# Editing a helical minibinder against a winged helix-turn-helix protein

A tryptophan sits next to a glycine on the central helix of this binding site, a large ring beside a residue with no side chain. The target is a winged helix-turn-helix domain-containing protein from Bacteroidales, and the binder is a 94-residue helical miniprotein. Nothing here is measured: every structure and binding outcome is a computed prediction.

Target sequence: MSVNAEVEIGSNAGRVWSLLNEEGTKSVKEIIKRTKFSELEIYLSVGWLAREGKLNFEEQNNEMYLSLK

Starting binder: SAERERRRRSRKAMLRVVQILAKKLQNTSLSQRKRLQIAIGLIGALGEYLDRLEEEGDEAEPEDERIVREVFRIIGEFAKESPEAAEVYRREFG

Modelled complex:
Amino acid sequence: MSVNAEVEIGSNAGRVWSLLNEEGTKSVKEIIKRTKFSELEIYLSVGWLAREGKLNFEEQNNEMYLSLK
Amino acid sequence: SAERERRRRSRKAMLRVVQILAKKLQNTSLSQRKRLQIAIGLIGALGEYLDRLEEEGDEAEPEDERIVREVFRIIGEFAKESPEAAEVYRREFG
Repeated sequence: MSVNAEVEIGSNAGRVWSLLNEEGTKSVKEIIKRTKFSELEIYLSVGWLAREGKLNFEEQNNEMYLSLK
Repeated sequence: SAERERRRRSRKAMLRVVQILAKKLQNTSLSQRKRLQIAIGLIGALGEYLDRLEEEGDEAEPEDERIVREVFRIIGEFAKESPEAAEVYRREFG
């Protein structure tokens, strides 16, 4: 596995974590707008943060919301 | 209780993320590097979903069990063509 692939995911995940830490719960759509990451990059970050046990999830009105544990 | 129901909904939402990533992993028009990144995220999310299911003492519904089996199949197929994905899989589930 390329070390750069994991480092890139971890770096993007850090940006998502910081946004949630500073501003609270956000939908995936809001996170896309705030970070300018693609939907795919957001879901990759979400997978990373989830693996670390850092996220709670909630689906409302067909939207996925994320918050820090 | 309300808290137990919230946790169940959170797990089901997490399983939705797992399904999204699994579908993206099957997209062979993506580069091998991109598919590896997807597999890493998918394996991580699936691992956490299973950990929470066990920790919270719930049984997976039959439909959810089918989803998990299919996701493992999808990961396994990619792991055959990606040694890096196989390593991540083993690290999480082996």

Binder helix 1 lies along target Y43, F57 and M64, while helix 2 crosses I9, L40 and L44 and passes G47, the glycine beside W48. Each trial edits the parent, the best design so far. Edits always name binder residues.

## Trial 1: L21T and K24M

On helix 1, L21 rests against target Y43 and K24 against target L40. Together, the changes leave predicted affinity about the same, and the parent stays. T21 only grazes Y43, while M24 reaches both L40 and Y43. The methionine may make up for packing that the shorter threonine gives up.

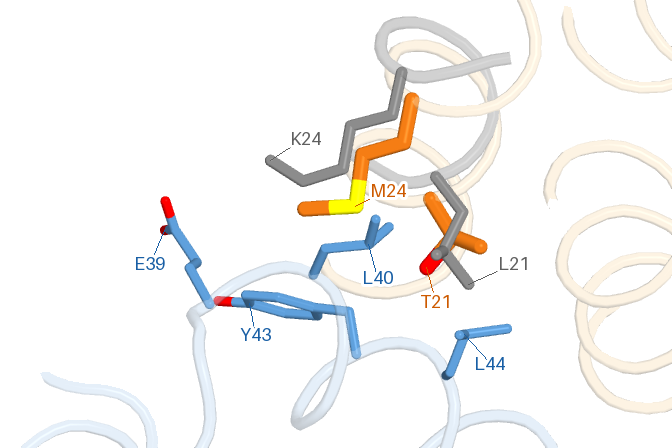
K24M and L21T near target E39, L40, Y43 and L44, with old side chains gray, new ones orange and target residues blue. Each close-up shows one of several predicted models, with close polar atoms joined by dashes; the text follows the consensus of the predictions, so the two can differ.

## Trial 2: R33N, G44Y and R91D

R33 on helix 2 and R91 on helix 4 form salt bridges with target E8 and E6, respectively. G44 on helix 2 skims target G47 and R51. When these edits are introduced, the predicted complex is much weaker, and they are dropped. Y44 meets target W48 and R51, but both bridges vanish and helix 1 loses some packing. Lost charge pairing and added bulk could each contribute.

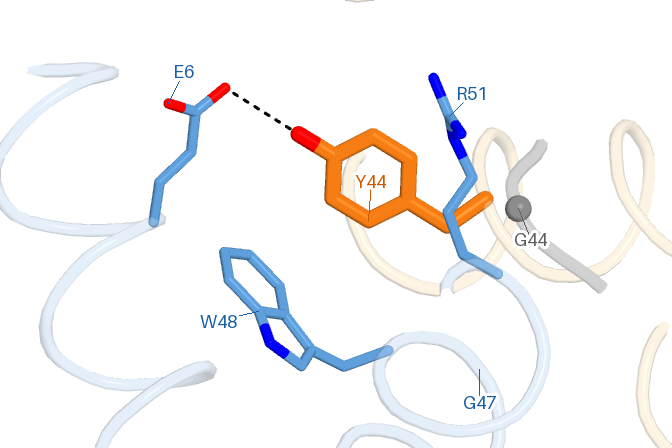
G44Y with target E6, G47, W48 and R51.

## Trial 3: K24A, G41E and R91N

K24 lies on target L40, G41 on helix 2 just brushes target G47, and R91 pairs with target E6. Of the two designs, the parent is the better predicted binder. E41 reaches target I9, L44 and W48 and forms a salt bridge with R51. However, A24 nearly leaves L40, N91 loses E6, and binder I40 slips off I9. The new contacts apparently do not repay these losses.

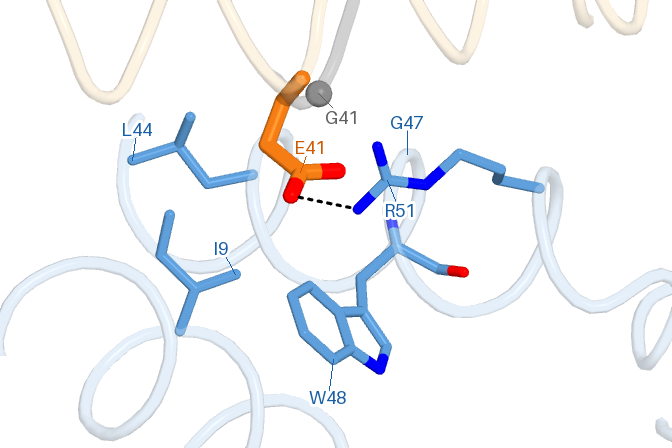
G41E with target I9, L44, G47, W48 and R51.

## Trial 4: R6H, G44S and R91W

R6 on helix 1 grazes target N56, G44 sits by target G47 and R51, and R91 bridges to target E6. Compared with the parent, the variant shows a large loss of predicted affinity and is discarded. No reliable bound arrangement emerges. Even serine may crowd position 44, though the two arginine replacements cloud that inference.

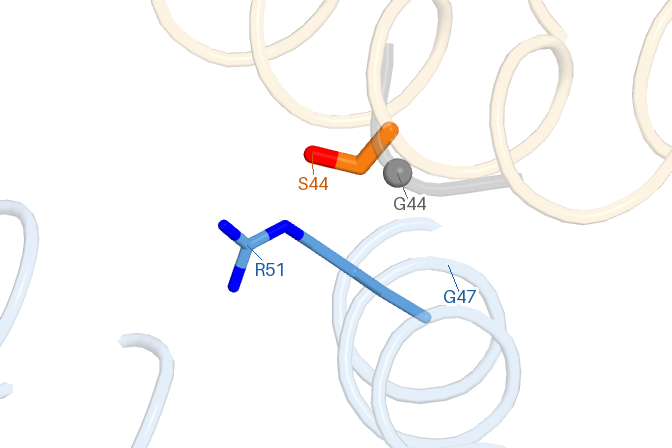
G44S with target G47 and R51.

## Trial 5: M14Y and L21K

These helix 1 residues lie on aromatic rings, M14 on target F57 and L21 on target Y43. The changes sharply decrease predicted affinity, so the parent stands. The binder has no dependable placement. Tyrosine may be too bulky beside F57, and lysine brings a charge to a nonpolar contact.

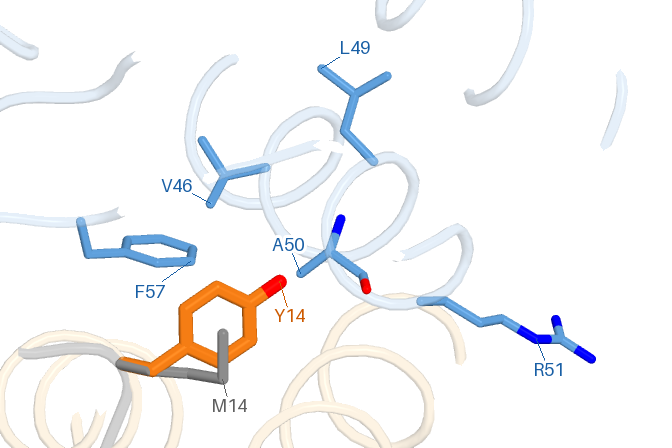
M14Y, overlaid on the parent's pose, with target V46, A50, R51 and F57.

## Trial 6: G41Y, G44Y and V88F

Both glycines lightly touch target G47, and V88 on helix 4 contacts target M1. With three aromatic rings introduced, the modelled complex is far weaker and its geometry uncertain. None is kept. Glycines let helices approach closely, so the tyrosines plausibly hold the two surfaces apart.

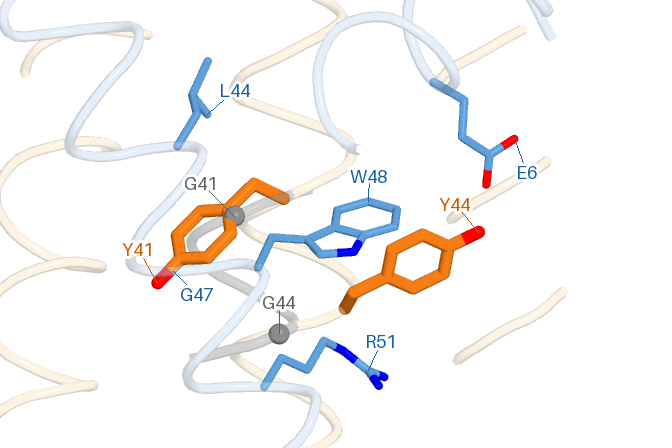
G41Y and G44Y with target E6, L44, G47, W48 and R51.

## Trial 7: K24Y, Q37K and E48R

K24 contacts target L40. On helix 2, Q37 lies across target A5, I9 and L44 and hydrogen-bonds to E8, while E48 touches target A50. The better predicted binder is the variant, by a wide margin, and it becomes the parent.

Y24 keeps L40 and adds a hydrogen bond to target E39. K37 retains the packing and makes a salt bridge with E8, so lysine seems well suited: its carbon chain covers nonpolar surface while its tip meets an acid. R48 lies against target R51 and near K69, an unpromising set of like charges. The three edits cannot be credited separately.

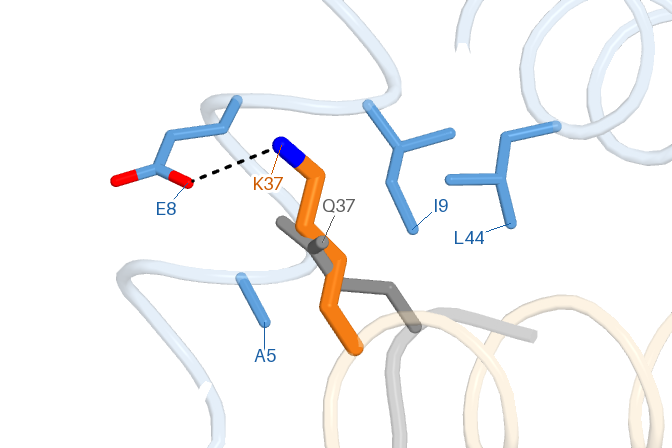
Q37K with target A5, E8, I9 and L44.

## Trial 8: L21F and K34Y

L21 now touches target Y43 and L44, and K34 on helix 2 lies against target L40. Relative to the parent, this variant suffers a large drop in predicted affinity and is set aside. No trustworthy pose is found. Two more rings may overfill a region that already holds binder Y24.

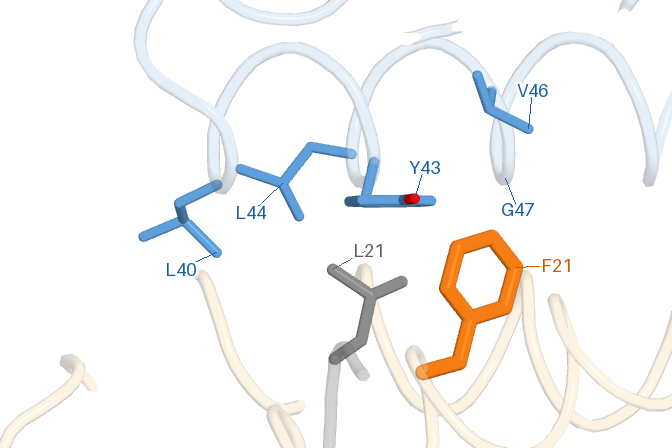
L21F with target L40, Y43, L44, V46 and G47.

## Trial 9: L21M and I38L

L21 contacts target Y43 and L44, and I38 on helix 2 contacts target L40. These conservative changes greatly decrease predicted affinity and are not kept. The binder shifts, with M21 on target Y43 and G47 and L38 on L40 and L44. Helix 1 even regains contacts around target F57, so the contacts alone do not explain the loss.

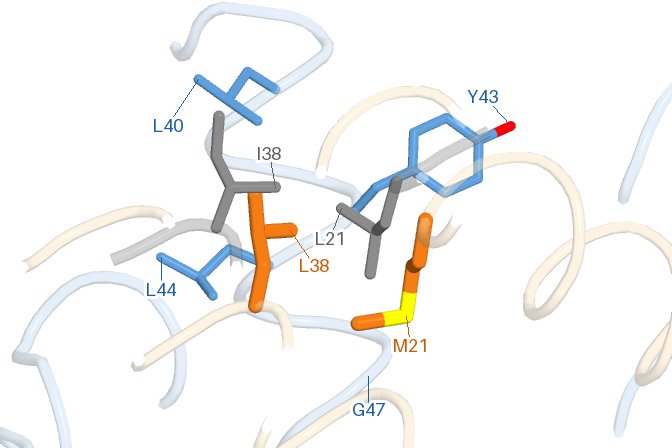
L21M and I38L with target L40, Y43, L44 and G47.

## Trial 10: I38L and R48V

I38 rests on target L40, and R48 lies on target R51, close to K69. When both edits are introduced, the predicted complex is weaker, and the parent remains. V48 keeps R51 without the charge repulsion, and L38 adds target L44, but binder K37 loses L44 and V17 loses target V46. I38L features in two consecutive losses, hinting that isoleucine's branching fits better, though it is never tested alone.

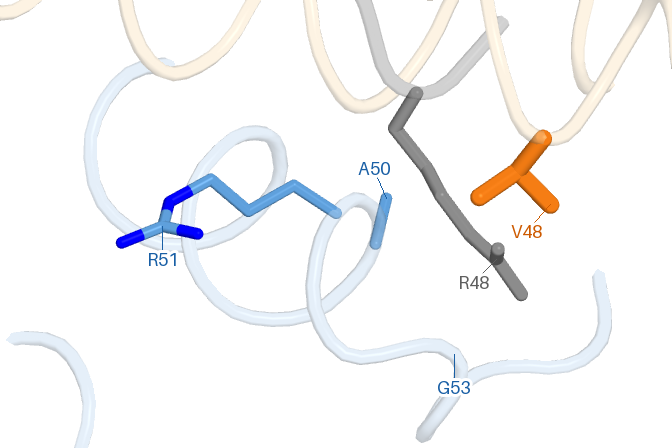
R48V with target A50, R51 and G53.

## Trial 11: Y24D and R52I

Y24 covers target L40 and hydrogen-bonds to E39, while R52 on helix 2 has no lasting target contact in this parent. The parent is by far the better predicted binder and is retained. D24 still touches L40 but loses the hydrogen bond, and I52 makes no stable contact. Swapping a broad ring for a short acid near target E39 is the likelier cause.

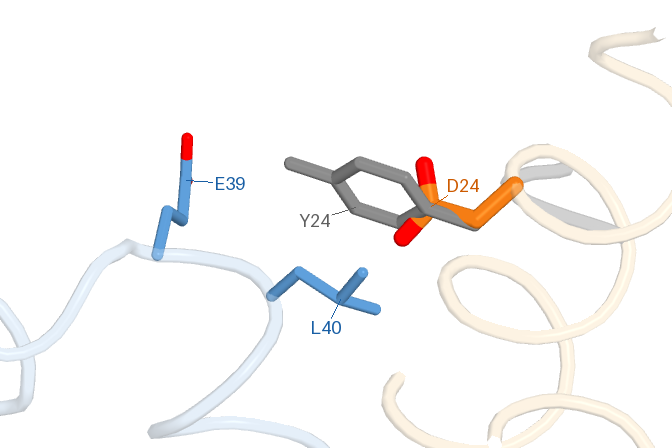
Y24D with target E39 and L40.

## Trial 12: S10Q and G41A

S10 on helix 1 grazes target F57, and G41 grazes target I9 and L44. Against the parent, the variant shows a gain in predicted affinity, and both edits carry forward. Q10 only brushes target N56 and F57, but A41 settles on L44. Binder V17, I38 and I40 gain contacts with F57, L44 and I9, respectively. A methyl group may fill a small gap while also stabilizing the helix, although Q10 could contribute too.

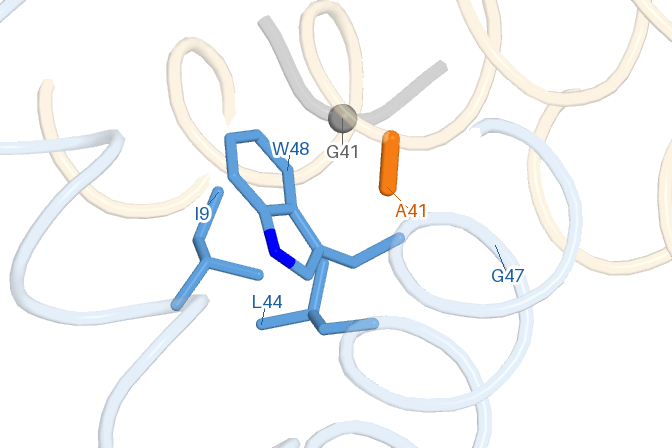
G41A with target I9, L44, G47 and W48.

## Trial 13: M14W, A41R and V88T

M14 lies on target F57, A41 on target L44, and V88 faintly touches target S2. The changes strongly decrease predicted affinity and are dropped. The model finds no convincing complex. As in trials 5 and 6, large side chains at 14 or 41 may simply lack room.

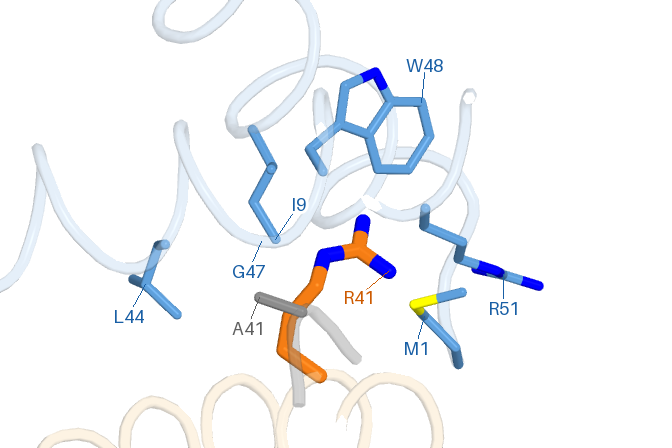
A41R with target M1, I9, L44, G47, W48 and R51.

## Trial 14: R16M and L30F

R16 on helix 1 lies along target E59 and M64, forming a salt bridge with E59. L30, in a loop, skims target L40. With these edits, the predicted complex is about as tight as before, so the parent stays. M16 keeps the packing without the bridge, and F30 leans on L40. Either the effects cancel or both are small.

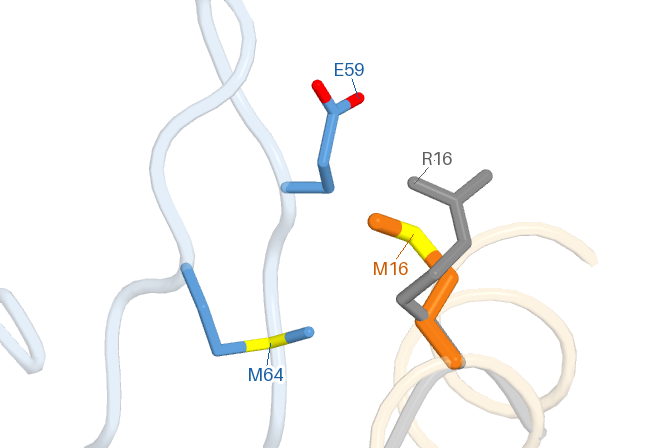
R16M with target E59 and M64.

## Trial 15: M14L and E84D

M14 contacts target F57, and E84 on helix 4 contacts target M1 and S2. Of the two designs, the variant is predicted to bind better, and it becomes the parent. Both new residues keep the same partners, and binder L21 loses target L44, so the contacts offer no clear explanation. Leucine, being less flexible than methionine, may cost less to fix against F57.

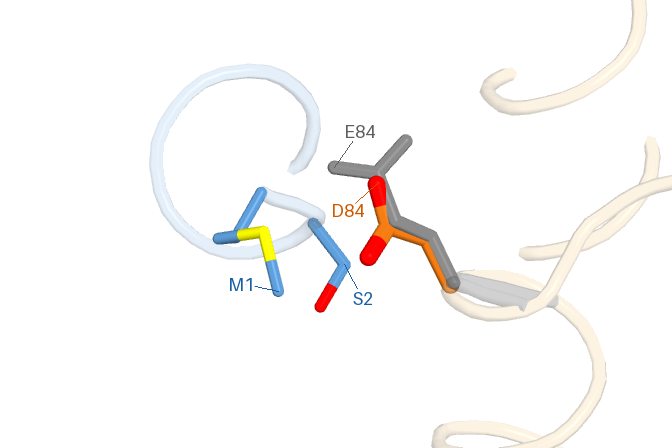
E84D with target M1 and S2.

## Trial 16: R16N, I38W and A45T

R16 pairs with target E59 and touches M64. I38 sits on target L40 and L44, and A45 on helix 2 grazes target G47. Compared with the parent, the variant shows a steep loss of predicted affinity, with no credible pose, and is rejected. Trial 14 suggests the salt bridge is expendable, which points toward crowding by W38 or T45.

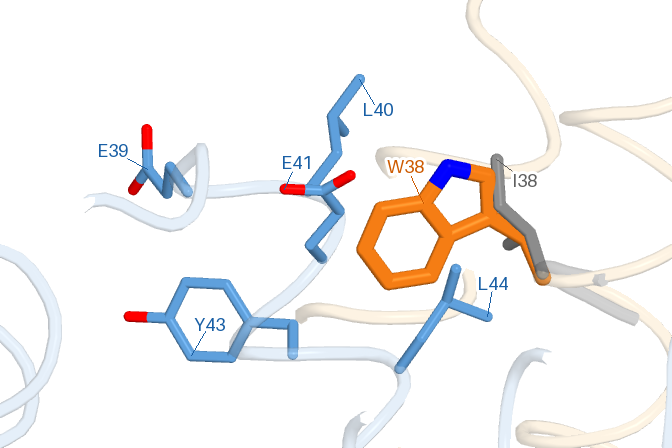
I38W with target E39, L40, E41, Y43 and L44.

## Trial 17: L14M, L21R and A41I

L14, L21 and A41 rest on target F57, Y43 and L44, respectively. The changes greatly decrease predicted affinity, and the parent is kept. Placement is again unreliable. Methionine at 14 is compatible with earlier parents, so the charge at 21 or the branched bulk at 41 is the more probable cause.

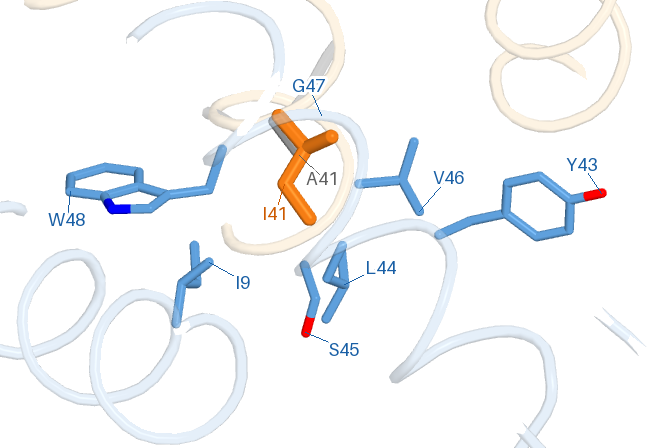
A41I, overlaid on the parent's pose, with target I9, Y43, L44, G47 and W48.

## What this target wants from a binder

The best design comes from trial 15 and carries S10Q, M14L, K24Y, Q37K, G41A, E48R and E84D. It is predicted to bind far better than the start, with a confidently modelled interface.

Final binder: SAERERRRRQRKALLRVVQILAKYLQNTSLSQRKRLKIAIALIGALGRYLDRLEEEGDEAEPEDERIVREVFRIIGEFAKESPDAAEVYRREFG

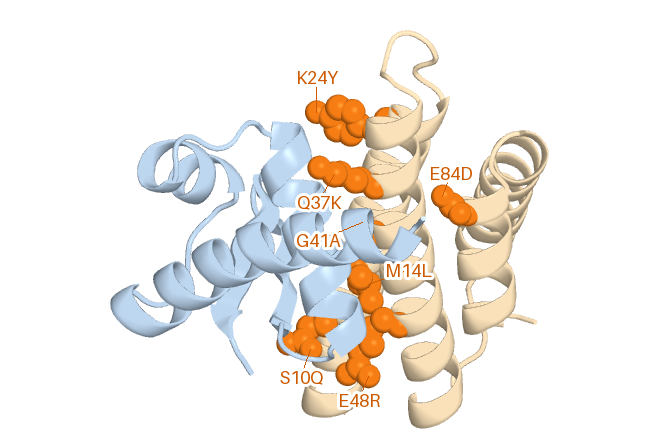
The final complex, with the target pale blue, the binder pale orange and side chains that differ from the start as orange spheres.

The predictions favor a closely fitted nonpolar core. On binder helix 1, A13, L14 and V17 cover target F57, and V17, I20 and L21 cover Y43. On helix 2, I38 sits on target L40 and L44, A41 on L44, and I40 on I9 and W48. Tyrosine suits position 24 beside target L40, although its hydrogen bond to E39 is absent from the final model.

Around this core, the favored design meets acids with basic side chains: binder R33 and K37 pair with target E8, R91 with E6, and R16 with E59, the last seemingly replaceable.

The predictions favor staying small where helix 2 passes target G47, with alanine at 41 and glycine at 44. They disfavor aromatic rings at 14, charge or extra bulk at 21, an acid at 24, and replacing I38 or R91. Because every trial combines edits, each of these preferences remains an inference.